# Shaping a nanobody against GemA

The starting design is a nanobody set against a largely helical face of the regulatory protein GemA from Acetobacteraceae, whose sequence here may cover only one domain. All structures and outcomes below are predictions from models, with no experimental test behind them.

Target sequence: MMADNRKGRYAKLSIARKELCLDEDAFRDRLERETGKRSMRQMSIAELDKVLDGFKKDGFRPARRPAVSSRPEVRKVFALWKELAPALRSGGTRESLRAFVKRMVGVDDPNFLSGSQAGVVIEALKAWEKRIHE

Starting design: DVQLVESGGGLVQAGGSLRLSCAASGFTEDTLFMYWGRQAPGKGREWVSGIFLANGLIAYASSVKGRFTISRDNAKNTLYLQMNNLKPEDTALYYCARMKISGRDPFFDFYWGQGTQVTVSS

This is the structural model for those sequences.
Amino acid sequence: MMADNRKGRYAKLSIARKELCLDEDAFRDRLERETGKRSMRQMSIAELDKVLDGFKKDGFRPARRPAVSSRPEVRKVFALWKELAPALRSGGTRESLRAFVKRMVGVDDPNFLSGSQAGVVIEALKAWEKRIHE
Amino acid sequence: DVQLVESGGGLVQAGGSLRLSCAASGFTEDTLFMYWGRQAPGKGREWVSGIFLANGLIAYASSVKGRFTISRDNAKNTLYLQMNNLKPEDTALYYCARMKISGRDPFFDFYWGQGTQVTVSS
């Protein structure tokens, strides 16, 4: 079998992590959820493909997009979280946002939200903002 | 004060359908979001589908999109999950949950029921 097939899959996963702005823990949590393994080196080719498929369904495009491209609905989630930060006991950290998103729609990081999942998160954050405004 | 009681589970052959119900009783005015989750044997809890009550906005997990449909009957305070084209991988304890904004500190509370078992044979 061709060893370059693994290296190509590693490269695509590394690009997906960077494009989706995932920190190490968020990336490893996603790998574990999909395969039961936290390291790409522990995965079979089939497991690597499963993870790549999952990223594609979450909006990752393997055709090496610029790092600055991002989905407006995901940017809205981060913006709303930042607006809430002064009122949050957690101080509005990325980790607390990930925990909220995971509890809300079962997704490990805001960058993995589908369009409809992002819509639900946005509406929840807007409802929260209304309760604390003024 | 809110009780969530799931029903409609059972044994079904692959390719079949089931409709789950979640009856909510008690004071539900502060509920923001309701959802279905599931837990397969030996696995963690998996989010399945949810609905934002104020405007009916719906989201699905990718594993069930196109096969499952969430809906709700406002008059009966009941959440439904229509599950079509069931697969053995859908075998799990299915539970409904609600989320509310609570207190003066802005945080969310989550509550869930005991669940109803769905078993899909091949």

Numbering runs sequentially along each chain and follows no antibody scheme. In the binder's CDR1 loop, Leu32 and Phe33 meet target Ala127, Met104 and Val120. CDR2 lies along the target helix from Ser116 to Ala124, while CDR3 covers target Phe100, Arg103, Met104 and Trp128. Framework residues Trp47 and Tyr60 add hydrogen bonds.

Each step makes one or more swaps in the template, the best design so far, and is compared with it. Swaps always name binder residues.

## The Arg103, Trp128 and Glu123 surfaces

What happens with Y35E and P106M, where Tyr35 grazes target Arg103 and Pro106 rests on target Trp128? Computed binding goes down sharply, and the template stays. The variant cannot be placed reliably on the target, and this step alone does not separate the two swaps.

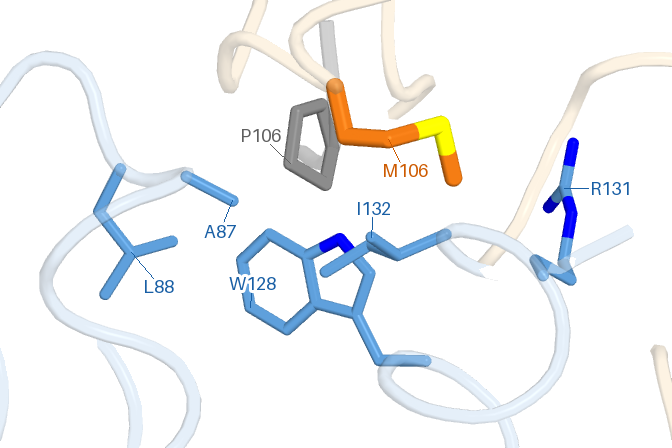
P106M is shown near target Trp128, Arg131 and Ile132, with the old side chain gray, the new one orange and target residues blue. Throughout, dashed lines are the polar contacts of just the one model drawn; some don't hold up in repeat predictions, and the text doesn't count them.

How does F52R fare, given that Phe52 lies against target Glu123 and Ala124? It is inferior by the score and is dropped. No dependable pose emerges. Arginine could in principle pair with the glutamate, but its long, charged side chain may fit poorly against this helix.

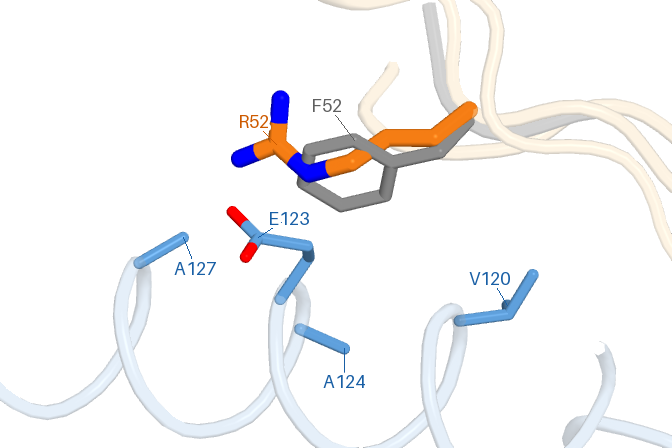
F52R is laid onto the earlier pose, beside target Val120, Glu123, Ala124 and Ala127.

What does P106M do alone, replacing the proline on target Trp128? Predicted affinity is about the same, so proline stays. Methionine keeps the tryptophan contact, which points to Y35E as the likely cause of the first step's loss.

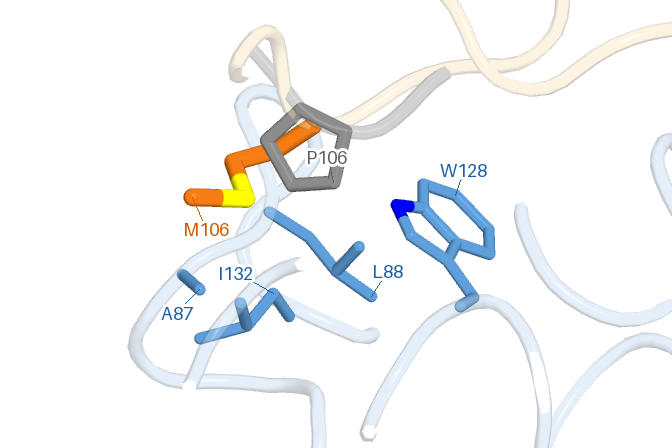
P106M appears with target Ala87, Leu88, Trp128 and Ile132.

What comes of F52V with A54D, when Phe52 meets target Glu123 and Ala124 and Ala54 has no lasting contact? The pair is computed to be favorable and enters the template. Val52 touches target Val120 and Glu123, Asp54 brushes target Ala127, and binder Ala59 now reaches Val120 too. A smaller residue at 52 may let CDR2 settle closer, though neither swap is tested alone.

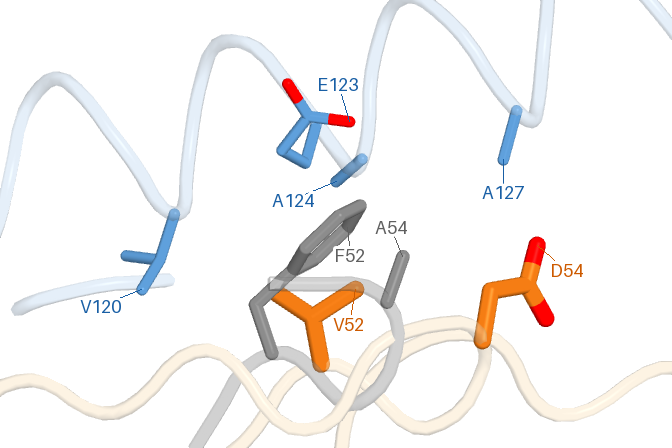
F52V and A54D face target Val120, Glu123, Ala124 and Ala127.

## Around target Met104 and Trp128

How do Y35E, M99I and F110E act together? Tyr35 lightly touches target Arg103 and Met104, Phe110 leans on both, and Met99 meets target Phe100 and Met104. Predicted affinity is far lower, and the swaps are discarded. There is no trustworthy pose to inspect. Two new carboxylates near a largely nonpolar patch may be costly to bury, and Y35E is already suspect.

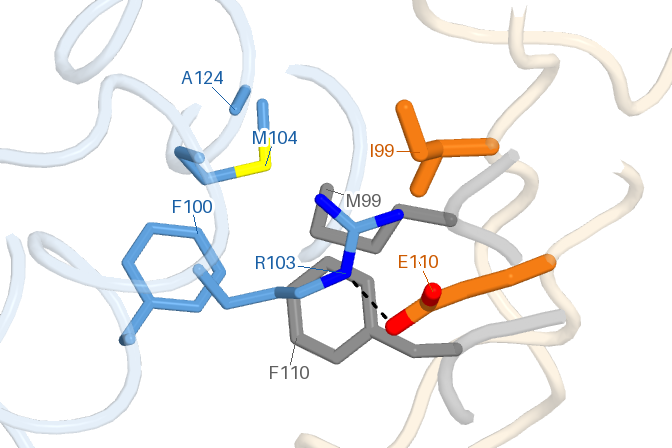
M99I and F110E are drawn with target Phe100, Arg103 and Met104.

Does I101L matter, where isoleucine sits on target Trp128? Computed binding holds level, and Ile101 remains. Leucine keeps that contact and also reaches target Arg131, so an added contact need not bring a gain.

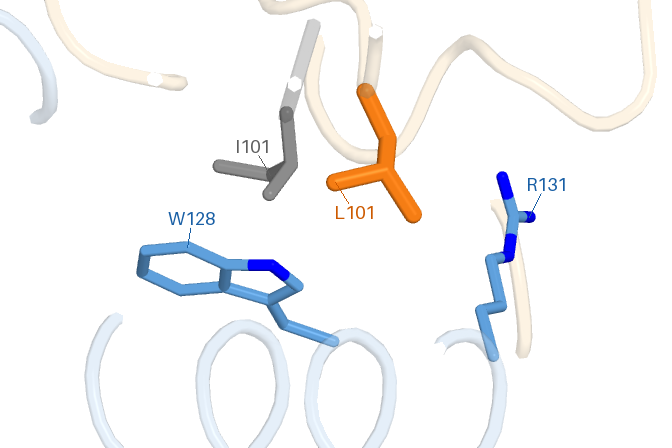
I101L is shown by target Trp128 and Arg131, with the old binder laid onto the new pose.

What follows from F33Y, which adds a hydroxyl to the ring lying on target Met104 and Val120? Computed binding goes up greatly, and Tyr33 joins the template. The ring keeps both contacts and gains a hydrogen bond to the Met104 backbone. Elsewhere, binder Asp54 forms a salt bridge with target Arg131, while binder Ala59 leaves target Gln117. The hydroxyl probably anchors a ring that already fits well.

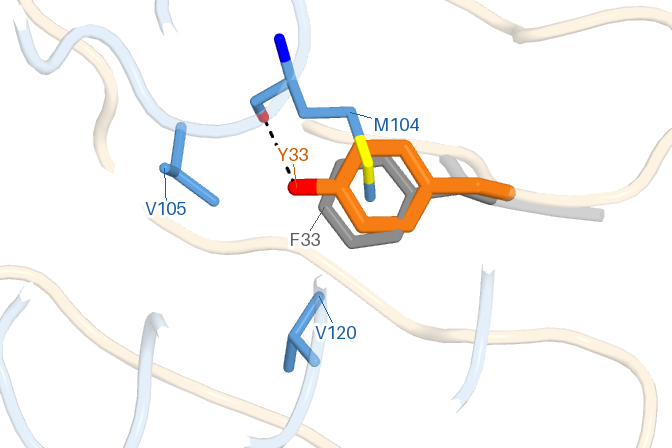
F33Y sits beside target Met104, Val105 and Val120.

What about Y35R, now that Tyr35 hydrogen-bonds to the backbone of target Arg103? The two designs are comparable by the score, and tyrosine is kept. Arginine makes the same bond, and binder Pro106 picks up target Trp81. Tyrosine and arginine can both donate a hydrogen bond to a backbone carbonyl, whereas glutamate cannot, which may help explain the Y35E results.

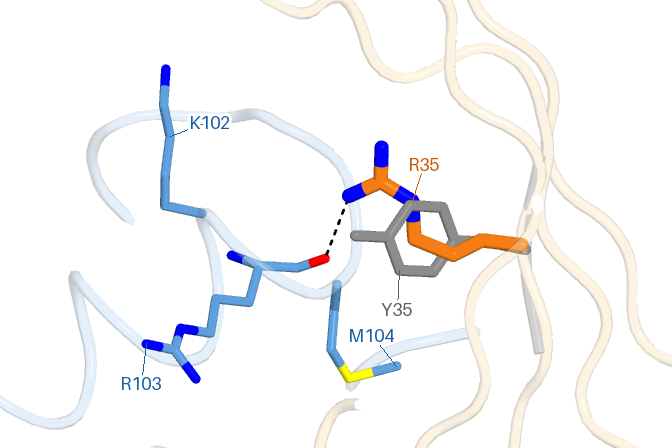
Y35R is drawn near target Lys102, Arg103 and Met104.

How does I101V, which shortens the side chain on target Trp128, compare? Predicted affinity hardly moves, leaving the template as it is. Valine still reaches the tryptophan, which seems to accept any of the three branched aliphatic side chains here.

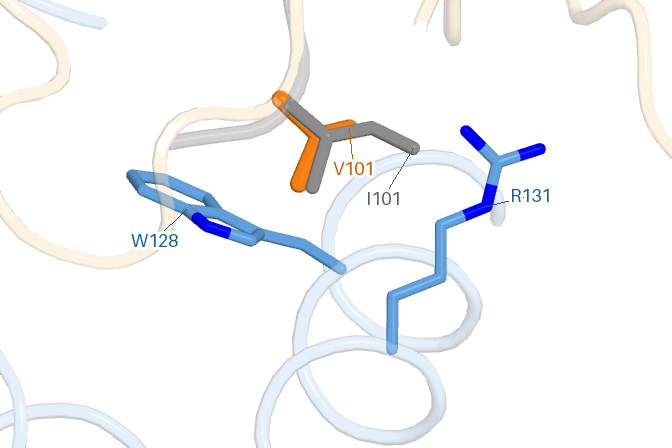
I101V appears next to target Trp128 and Arg131.

What is the effect of R104K with F110Y? Binder Arg104 skims target residues Pro86 to Arg89, and Phe110 rests on target Arg103 and Met104. The combination is computed to be unfavorable and is set aside. Lys104 lies against target Ile132, Tyr110 keeps Arg103 but loses Met104, and the bridge from binder Asp54 to target Arg131 disappears. These losses may account for the decline, but either swap could be responsible.

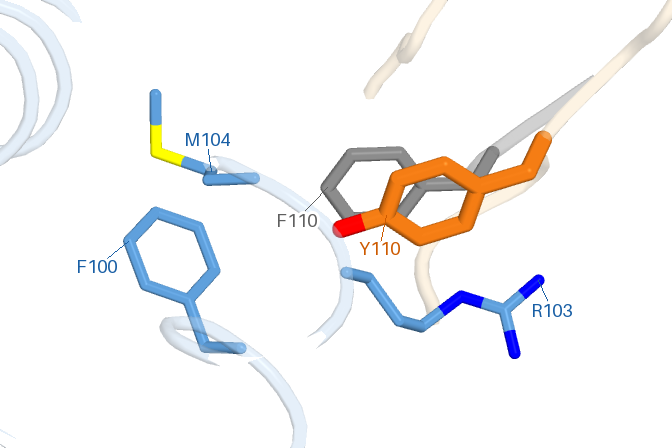
F110Y is shown with target Phe100, Arg103 and Met104.

Where do I101V, G103S and F110N lead? Ile101 contacts target Trp128, binder Gly103 just reaches target Trp128 and Ile132, and Phe110 covers target Arg103 and Met104. Computed binding is essentially unchanged, and none is adopted. Val101 keeps Trp128, Ser103 meets Ile132, and Asn110 gives up Met104 while staying on Arg103 and hydrogen-bonding to its backbone. The new interactions may offset the missing ring.

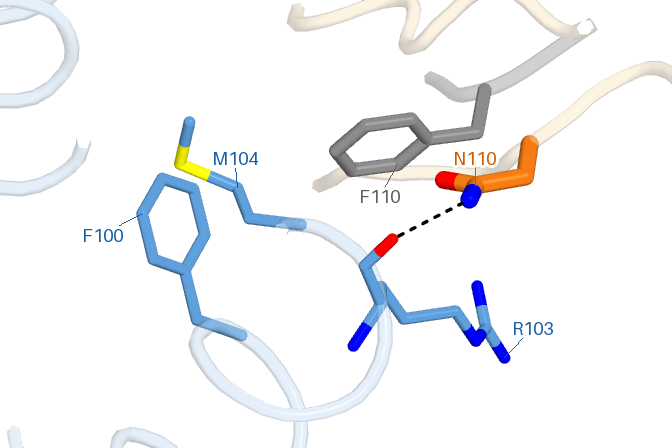
F110N is seen alongside target Phe100, Arg103 and Met104.

## The Glu123 helix and the Arg89 loop

How do N55R and I58N perform, where Asn55 hydrogen-bonds to target Glu123 and Ile58 grazes target Val120? Predicted affinity is lower, so neither is kept. Arg55 lies against Glu123 and forms a salt bridge with it, while Asn58 only skims target Ser116 and Val120. The contacts do not explain the loss.

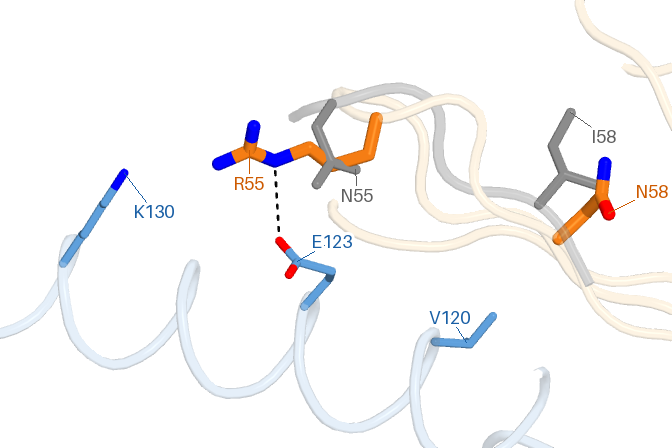
N55R and I58N are drawn with target Val120, Glu123 and Lys130.

What do L57I and S102T bring, with Leu57 spanning target Gly119, Val120 and Glu123, and Ser102 brushing target Trp128? The result is a near tie by the score, and the template stands. Ile57 loses Gly119, and Thr102 has no persistent contact. In possible compensation, binder Ala59 regains target Gln117 and binder Asp109 forms a salt bridge with target Arg103.

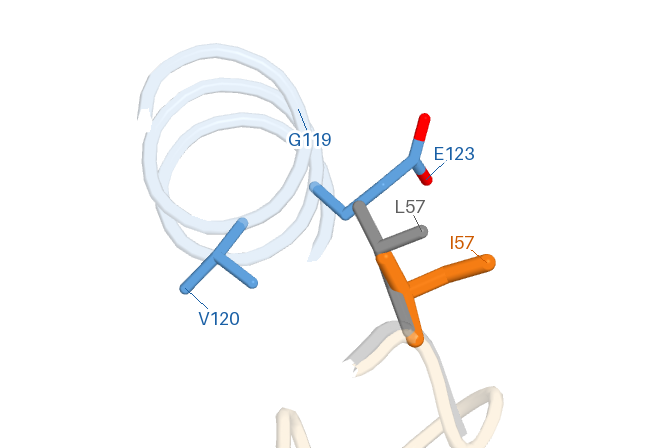
L57I is shown by target Gly119, Val120 and Glu123, with the old binder laid onto the new pose.

What results from L57Y, G103V and D105E together? Leu57 covers target Gly119, Val120 and Glu123, binder Gly103 lightly meets target Trp128 and Ile132, and Asp105 pairs with target Arg89. This design is superior by the score and becomes the template. Tyr57 and Glu105 keep their predecessors' partners, while Val103 rests on target Arg131 and Ile132. The backbone of binder Tyr60 gains a hydrogen bond to target Ser116, though binder Val52 and Pro106 lose target Val120 and Trp128, respectively. Larger side chains may cover the helix more fully, but no single swap can take the credit.

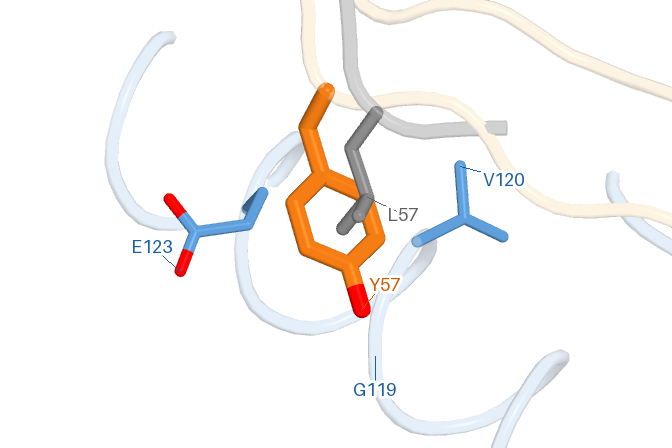
L57Y lies along target Gly119, Val120 and Glu123.

What does P106G do, now that Pro106 touches target Ala87 and Ile132 and shares a backbone-to-backbone hydrogen bond with target Arg89? Computed binding goes up, and glycine is carried forward. The side-chain contacts vanish, but the Arg89 bond persists, and binder Met99 regains target Met104. Glycine's flexibility may let CDR3 hold that bond with less strain, a freedom that methionine did not offer in the earlier template.

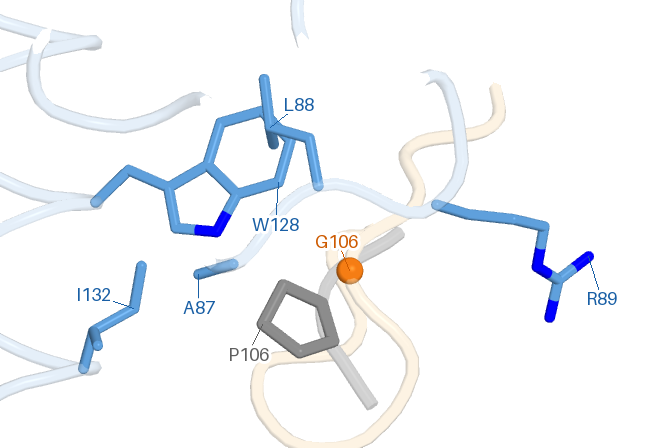
P106G is drawn among target Ala87, Leu88, Arg89, Trp128 and Ile132.

How do L32I and G106I turn out, when Leu32 meets target Ala124, Ala127, Trp128 and Arg131, and Gly106 bonds to the backbone of target Arg89? The pair is computed to be unfavorable and is left out. Ile32 loses Ala124, and Ile106 trades the backbone bond for contacts with target Ala87, Leu88 and Ile132. Among other shifts, binder Met99 loses target Met104 and gains Trp128. A branched residue at 106 may restrict the loop, although L32I could also contribute.

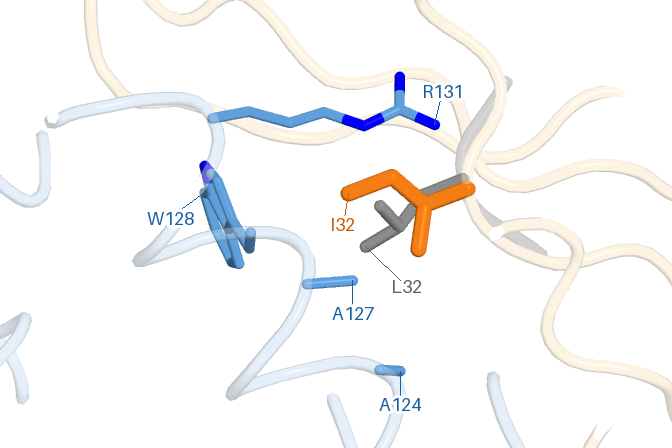
L32I faces target Ala124, Ala127, Trp128 and Arg131.

## The whole interface

The best design carries F33Y, F52V, A54D, L57Y, G103V, D105E and P106G. Its predicted affinity is far higher than that of the start, and its interface is modelled with confidence.

Final design: DVQLVESGGGLVQAGGSLRLSCAASGFTEDTLYMYWGRQAPGKGREWVSGIVLDNGYIAYASSVKGRFTISRDNAKNTLYLQMNNLKPEDTALYYCARMKISVREGFFDFYWGQGTQVTVSS

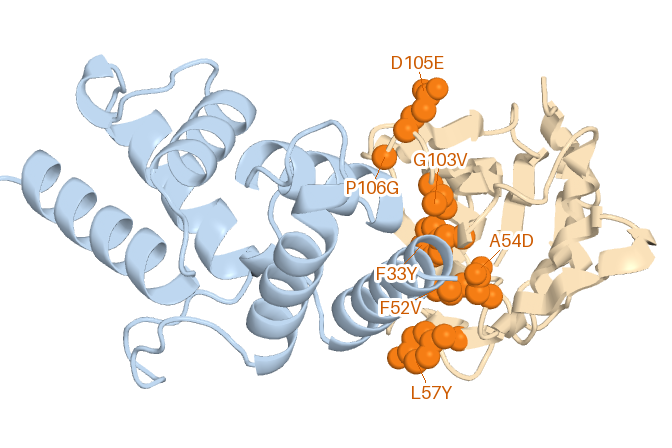
The final complex shows the target in pale blue and the binder in pale orange, with side chains that differ from the start as orange spheres.

The predictions favor a nonpolar core in which binder Leu32, Met99, Ile101, Phe108 and Phe110 cover target Phe100, Met104 and Trp128. The clearest single preference is tyrosine at binder position 33, whose ring covers target Met104 and Val120 while its hydroxyl bonds to the backbone. Glycine is favored at 106, where the binder's main chain meets target Arg89. Position 101 accepts isoleucine, leucine or valine.

Along the target's Glu123 helix, the favored binder residues are a compact Val52, an aromatic Tyr57 and a nonpolar Val103, each supported only as part of a group of swaps. Around the core, acidic binder residues at 54, 105 and 109 pair with target Arg131, Arg89 and Arg103, respectively, and binder Asn55 hydrogen-bonds to Glu123.

The predictions argue against arginine at 52 and probably glutamate at 35, where a hydrogen-bond donor seems better suited. They also disfavor the pairs R104K with F110Y, N55R with I58N, and L32I with G106I. An opposite charge nearby on the target is not reason enough to add a charged side chain.